User: The target is a LAGLIDADG homing endonuclease domain-containing protein, and the binder is a nanobody.

Target sequence: MITEADREDVIWLAGLLEGEGTFDLHRGKYPRVRVAMCDRDVVGRAATLFGSTIRLTLKPAPFQATWHAEISGARAVEIMTAVLPHMGARRSAKIAEVLGRAAMRKETRGSIPGPRLTRPPGLLHSSK

Starting nanobody: QVQLQESGGGLVQPGGSLRLSCAASGFSFLFTVLSWVRQAPGEGREWVSGITMLGTVKDYADSVKGRFTIARDNVKNTLYLLMDSLKSDDTAVYYCAKTAPGSDGWRLGNFDSWGQGTQVTVSS

This is the structural model for those sequences.
Amino acid sequence: MITEADREDVIWLAGLLEGEGTFDLHRGKYPRVRVAMCDRDVVGRAATLFGSTIRLTLKPAPFQATWHAEISGARAVEIMTAVLPHMGARRSAKIAEVLGRAAMRKETRGSIPGPRLTRPPGLLHSSK
Amino acid sequence: QVQLQESGGGLVQPGGSLRLSCAASGFSFLFTVLSWVRQAPGEGREWVSGITMLGTVKDYADSVKGRFTIARDNVKNTLYLLMDSLKSDDTAVYYCAKTAPGSDGWRLGNFDSWGQGTQVTVSS
Repeated sequence: MITEADREDVIWLAGLLEGEGTFDLHRGKYPRVRVAMCDRDVVGRAATLFGSTIRLTLKPAPFQATWHAEISGARAVEIMTAVLPHMGARRSAKIAEVLGRAAMRKETRGSIPGPRLTRPPGLLHSSK
Repeated sequence: QVQLQESGGGLVQPGGSLRLSCAASGFSFLFTVLSWVRQAPGEGREWVSGITMLGTVKDYADSVKGRFTIARDNVKNTLYLLMDSLKSDDTAVYYCAKTAPGSDGWRLGNFDSWGQGTQVTVSS
């Protein structure tokens, strides 16, 4: 369950990712969601929801420069989980495939690290 | 405007328990990675615990592991810290912190907003 305002963001993001998103495994291991478009404002809004920055790729004429946002690991899993109920059949199947492959790797490889947003706290000191 | 308001602190004896709450508004709570950070008298701030948007990753400083539990309520936009088996070393002001976009979670300098804090005092 989530607030109505957060549901609006999930539905907006699901619509964007249905048309413009890519779901795959980064380095064959980490679930990843990506979006790339010429529209900086749209990619910027997606990056805010991803919790990522944006990146510009310049292109030779006549092609427009492309803005990129992406996230991998545990946060990508959580974003995929949140948007999944709102996705069409093709994208739902792709998400299920990506998440299924990630879960299978955990089972067959034992202690291989799962998706993560940050370094474990036991490795680093806390805030300022 | 981002608002974070901590509550639930107080005076407790060693071995006691407290539940801290953080009411949040003014940002996409669901999409935000959240942490508890504490500051003891005369000390720098210490990260205590963090939680991702759906709670599938939760983590704790070694000093509190096994004693503290972080949770979030994405309907009520509230972050919680259940503190059990409290020790005098846990005496501090506890802050709720919001992770900045584009950060690696709960590293120092990755928080863009903080609450006013709630005092926890563990004393015989």

Where do they meet?

Reply: The site is mostly helical. It includes the target's acidic D6, D9 and E78, basic R75, hydrophobic V10, L13 and L49, and a loop at G51. Numbering runs sequentially along each chain, with no antibody scheme. All structures and binding effects here are computed, not measured.

User: The first trial is S103->G in CDR3, where the serine only grazes the target's G51. What happens?

Reply: The variant ranks better and becomes the parent sequence, the one on which further mutations are made. Glycine still only grazes G51, but the pose shifts. Added backbone freedom may help the loop settle.

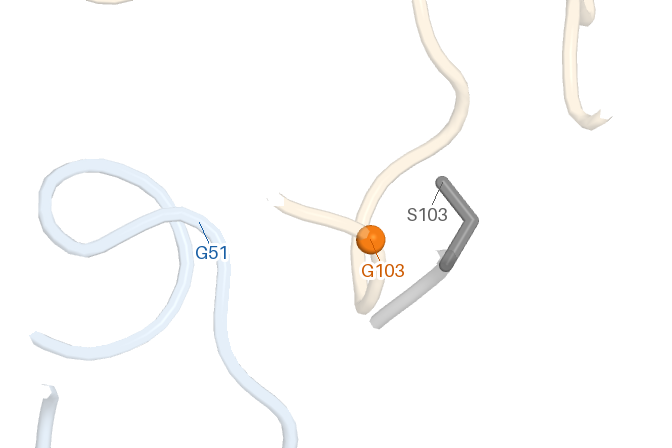
S103->G beside target G51, with the old side chain in gray, the new in orange and target residues in blue. Dashes in these pictures mark polar contacts in a single prediction; a bond that most other predictions lack is treated as absent in the text.

User: What about F31->K in CDR1? The ring lies against target D9, V10, L13, L49 and I79, and the backbone hydrogen-bonds to R75.

Reply: Predicted affinity decreases sharply, so F31 stays. No reliable pose emerges, probably because a charged lysine is costly to bury in this largely hydrophobic pocket.

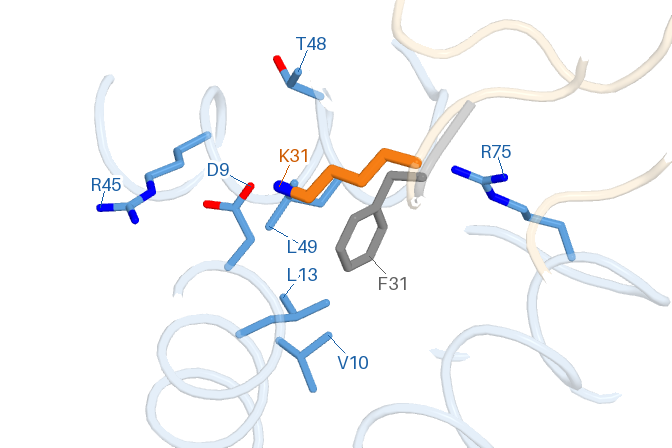
F31->K laid onto the parent's pose, with target D9, V10, L13, L49 and R75.

User: D104 in CDR3 just brushes target L117. How does D104->Y fare?

Reply: It ranks far worse and is dropped. The model cannot place the nanobody with confidence, and the aspartate's faint contact does not explain so large a loss.

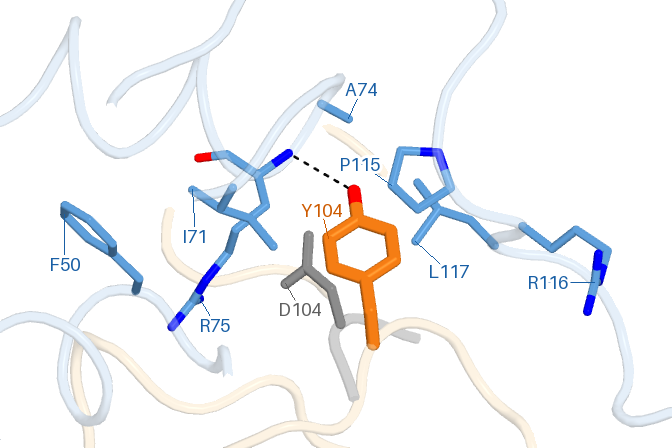
D104->Y with target F50, I71, R75 and L117.

User: And G55->K/D104->W/G105->R? The backbone of G55 in CDR2 hydrogen-bonds to target E78, while D104 and G105 skim target L117.

Reply: This combination is much less likely to bind, by the model, and is not kept. Its pose is uncertain. With three large side chains arriving together, this trial cannot assign the loss to any one.

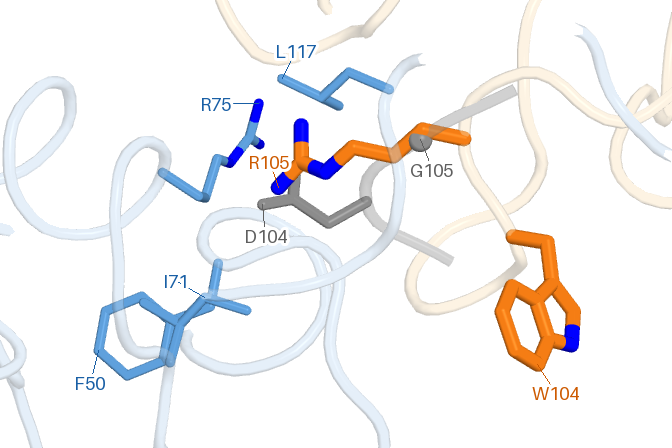
D104->W/G105->R laid onto the parent's pose, with target F50, I71, R75 and L117.

User: F31->Y adds a hydroxyl to the ring that sits among target V10, L13, L49 and I79. What is the prediction?

Reply: It is predicted to bind far worse, with no dependable pose, and phenylalanine remains. Since lysine also loses here, the pocket seems to disfavor a polar group, even on an aromatic ring. It may also lack room for the hydroxyl.

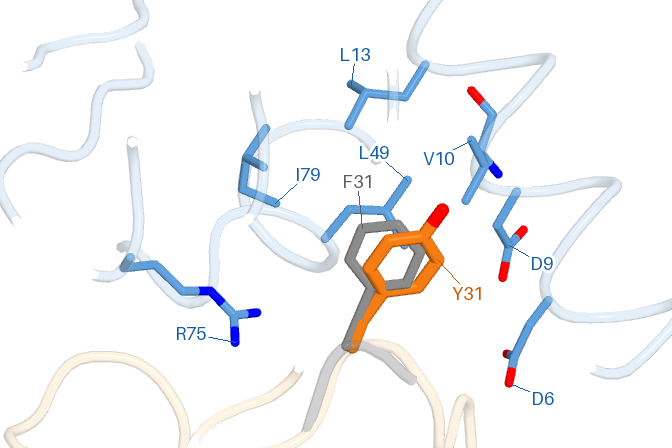
F31->Y overlaid on the parent's pose, with target V10, L13, L49 and I79.

User: What does G55->Q do, at the glycine whose backbone bonds to target E78?

Reply: The mutation is computed to be strongly unfavorable, so G55 stays. No convincing complex forms. Glycine can adopt backbone angles that strain other residues, and CDR2 may need those to curl around E78. That would also fit the loss in the combination containing G55->K.

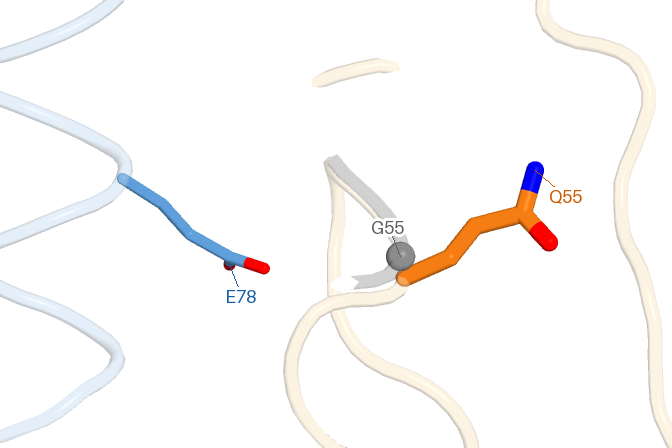
G55->Q with target E78.

User: Its neighbor T56 rests against target E78 and hydrogen-bonds to it through both backbone and side chain. How about T56->R?

Reply: That ranks far worse, leaves the pose unresolved and is set aside. Arginine can pair with glutamate, but its long side chain probably cannot replace a short hydroxyl held right beside the carboxylate.

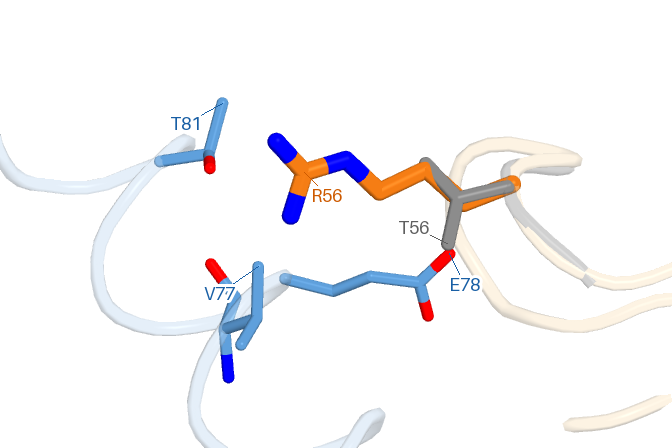
T56->R placed on the parent's pose, with target V77, E78 and T81.

User: In CDR3, G102 lightly touches target G51, S52 and T53. What follows from G102->T?

Reply: Predicted affinity decreases greatly, and the parent sequence is unchanged. The model finds no trustworthy placement. Threonine branches right next to the backbone, which may crowd the loop or restrict its shape.

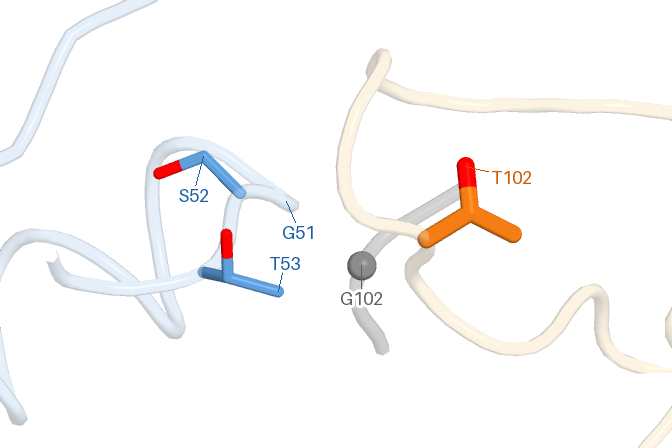
G102->T laid onto the parent's pose, with target G51, S52 and T53.

User: And G102->Q, replacing the same glycine beside the same target loop?

Reply: This one is predicted to bind better and is carried forward. Q102 only brushes target S52, but elsewhere binder S28 gains a hydrogen bond to target D6, and the backbone of binder Y60 gains one to target R119. The benefit may therefore be indirect. Unlike threonine, glutamine is unbranched near the backbone, which could be why it fits.

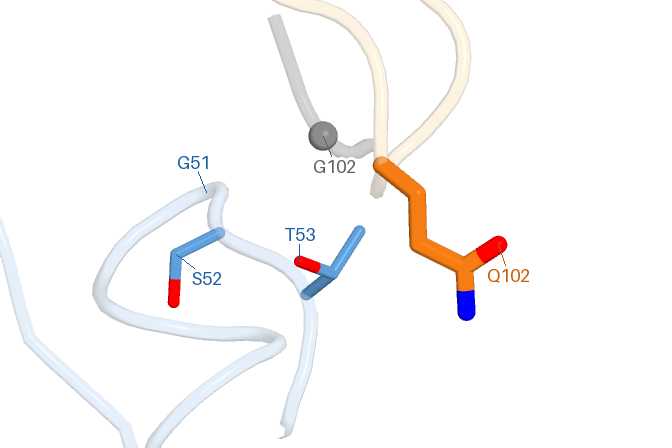
G102->Q with target G51, S52 and T53.

User: What about S28->K/L30->R/D59->Q? In CDR1, S28 and the L30 backbone hydrogen-bond to target D6, and L30 leans on target I2 and D6. In CDR2, D59 forms a salt bridge with target R119.

Reply: The set is computed to be highly unfavorable and is discarded, with no reliable pose. It removes a short hydrogen-bonding group, a hydrophobic side chain and a paired charge at once, and any of these could matter.

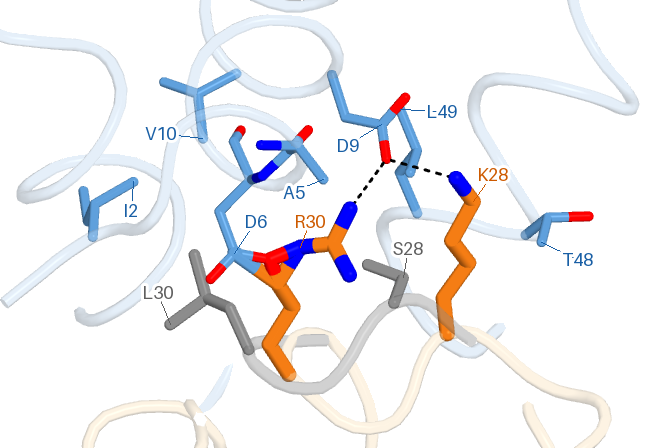
S28->K/L30->R with target I2, D6, D9 and V10.

User: M53 in CDR2 nestles against target R75, E78 and I79, with its backbone bonded to E78. How does M53->D rank?

Reply: Far worse, so methionine is retained. The binding arrangement becomes uncertain. Aspartate likely gives up nonpolar packing while bringing a negative charge close to the target's E78.

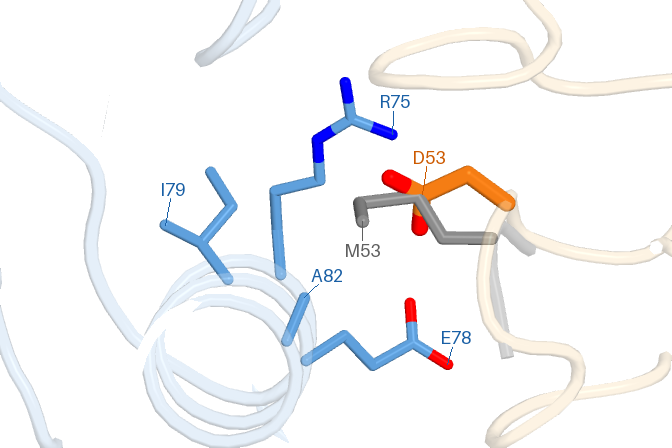
M53->D overlaid on the parent's pose, with target R75, E78, I79 and A82.

User: T99 in CDR3 has no lasting contact with the target. What does T99->L do?

Reply: By the model, the variant is far less likely to bind, and T99 stays. Leucine makes no consistent contact either. Binder Q102 gains a hydrogen bond to the target's S52 backbone and packing against T53, but target R119 loses its packing with binder W47, its salt bridge with D59 and its bond to the Y60 backbone. Position 99 may thus influence how the whole nanobody sits.

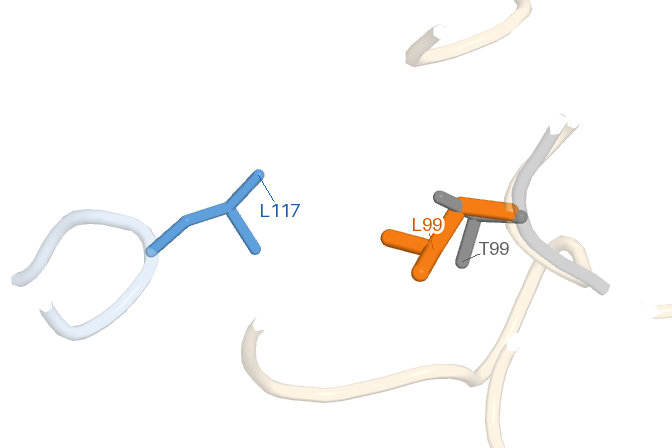
T99->L with target L117.

User: T52 in the binder's CDR2 hydrogen-bonds to target E78 and lies against L117. What about T52->N?

Reply: It is predicted to bind much worse and is not adopted. No pose is well supported. Asparagine can also donate a hydrogen bond, but its different reach and shape probably miss the geometry that threonine offers E78.

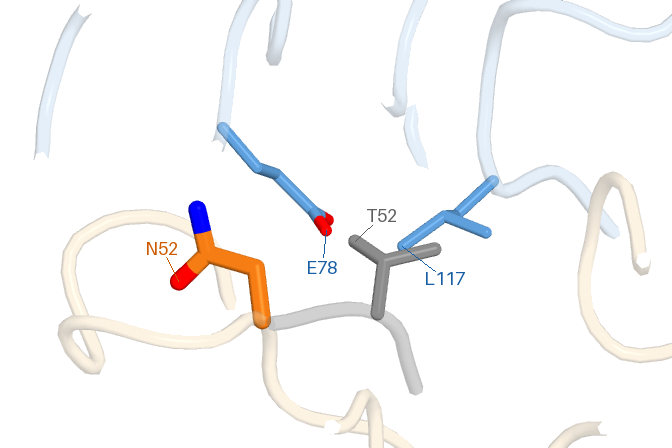
T52->N with target E78 and L117.

User: How does D104->W fare on its own, given the aspartate's glancing contact with target L117?

Reply: Predicted affinity decreases steeply, with no settled pose, so D104 remains. Tyrosine and tryptophan both lose here, suggesting that the loop either cannot house a large ring or relies on aspartate for its shape.

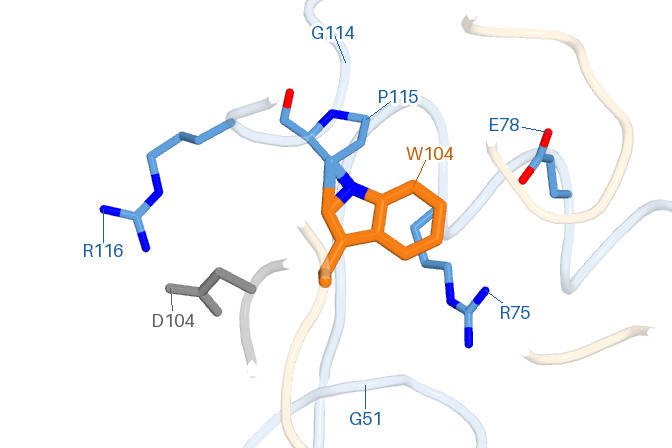
D104->W with target G51, R75, E78, P115 and R116.

User: L30->I swaps in an isomer where leucine contacts target I2 and D6 and bonds to D6 through its backbone. What is the result?

Reply: The variant ranks far worse, and leucine is kept. The model gives no firm placement. The two residues are similarly hydrophobic, so shape is the likely cause: isoleucine's earlier branch may disturb the packing or the backbone bond.

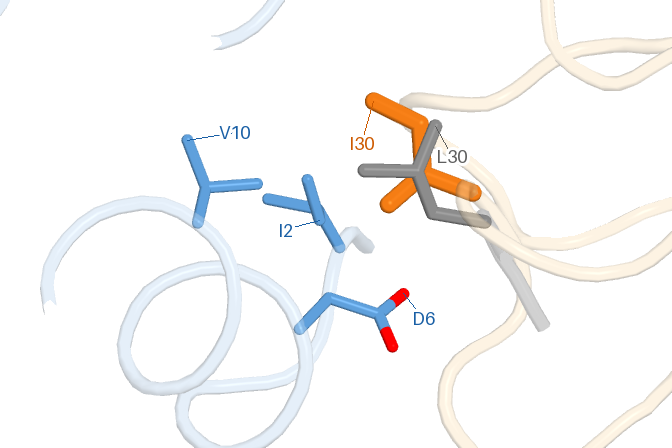
L30->I with target I2, D6 and V10.

User: V33 in CDR1 only just reaches target R75. What happens with V33->E?

Reply: The mutation is computed to be favorable and joins the parent sequence. E33 forms a salt bridge with R75, and the pose shifts. Binder Q102 gains a hydrogen bond to the target's S52 backbone and packing against T53. Target R119 loses its bond to binder Y60, but is also no longer close to the like charge of binder K65. The new charge pair is the most plausible source of the gain.

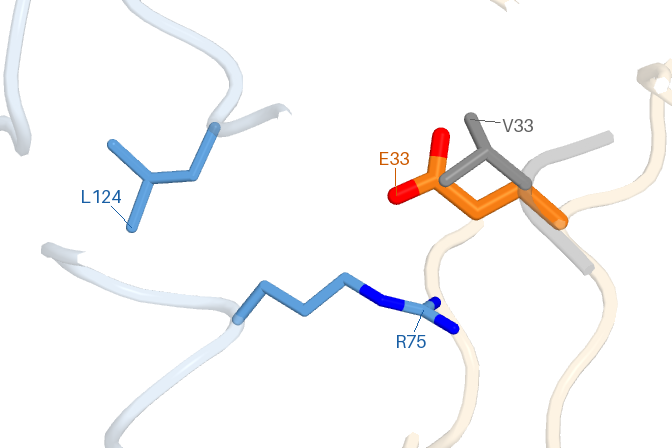
V33->E with target R75 and L124.

User: And P101->I/G105->R/R107->G in CDR3? P101 sits against target T48, G105 grazes target R119, and R107 has no persistent contact.

Reply: Predicted affinity increases, and all three are kept. I101 skims target G51, while R105 and G107 make no regular contact. The pose shifts, and binder Q102 trades its contacts with target S52 and T53 for packing against G51 and R75. Removing a proline and relocating a glycine may reshape the loop, but no single mutation can take the credit.

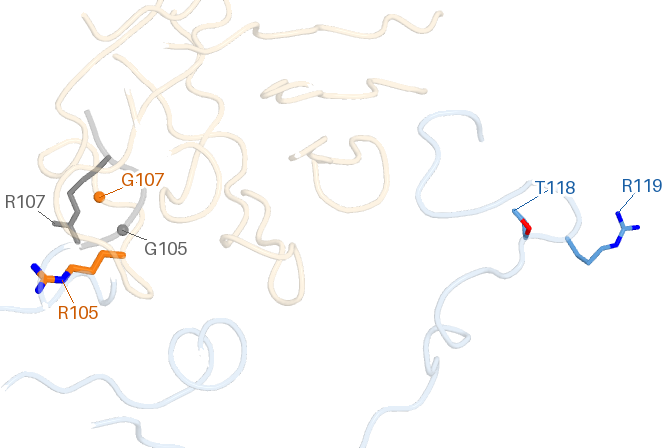
G105->R/R107->G with target T118 and R119.

User: Which design ranks best overall?

Reply: The one carrying V33->E/P101->I/G102->Q/S103->G/G105->R/R107->G. It ranks far better than the start, and its interface is predicted with confidence.

Its sequence is: QVQLQESGGGLVQPGGSLRLSCAASGFSFLFTELSWVRQAPGEGREWVSGITMLGTVKDYADSVKGRFTIARDNVKNTLYLLMDSLKSDDTAVYYCAKTAIQGDRWGLGNFDSWGQGTQVTVSS

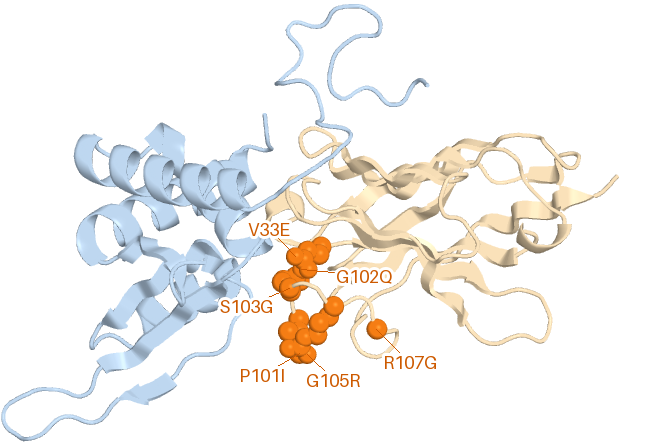
The whole final complex, with the target in pale blue, the binder in pale orange and side chains that differ from the start as orange spheres.

User: So what does this target want from a binder?

Reply: The predictions favor an interface carried by CDR1 and CDR2. In CDR1, they favor phenylalanine at 31 against target V10, L13 and L49, leucine at 30 against target I2 and D6, and glutamate at 33 to pair with target R75. Binder S28 adds a hydrogen bond to D6, though its role is never isolated.

In CDR2, they favor a loop that cradles target E78 with the backbone of residues 53 to 56 and the hydroxyls of T52 and T56. Glycine suits position 55, while hydrophobic M53 and L54 reach target I79 and T81, respectively.

CDR3 touches less and seems to act largely through its shape. The preferred loop has glutamine at 102 and glycine at 103, keeps T99 and D104, and takes I101, R105 and G107 as a set.

The predictions argue against lysine or tyrosine at 31, a negative charge at 53, long side chains at 55 or 56, leucine at 99, threonine at 102 and large aromatics at 104. Even close substitutes at 30 and 52 are disfavored, so side-chain shape appears to matter here as much as chemical class.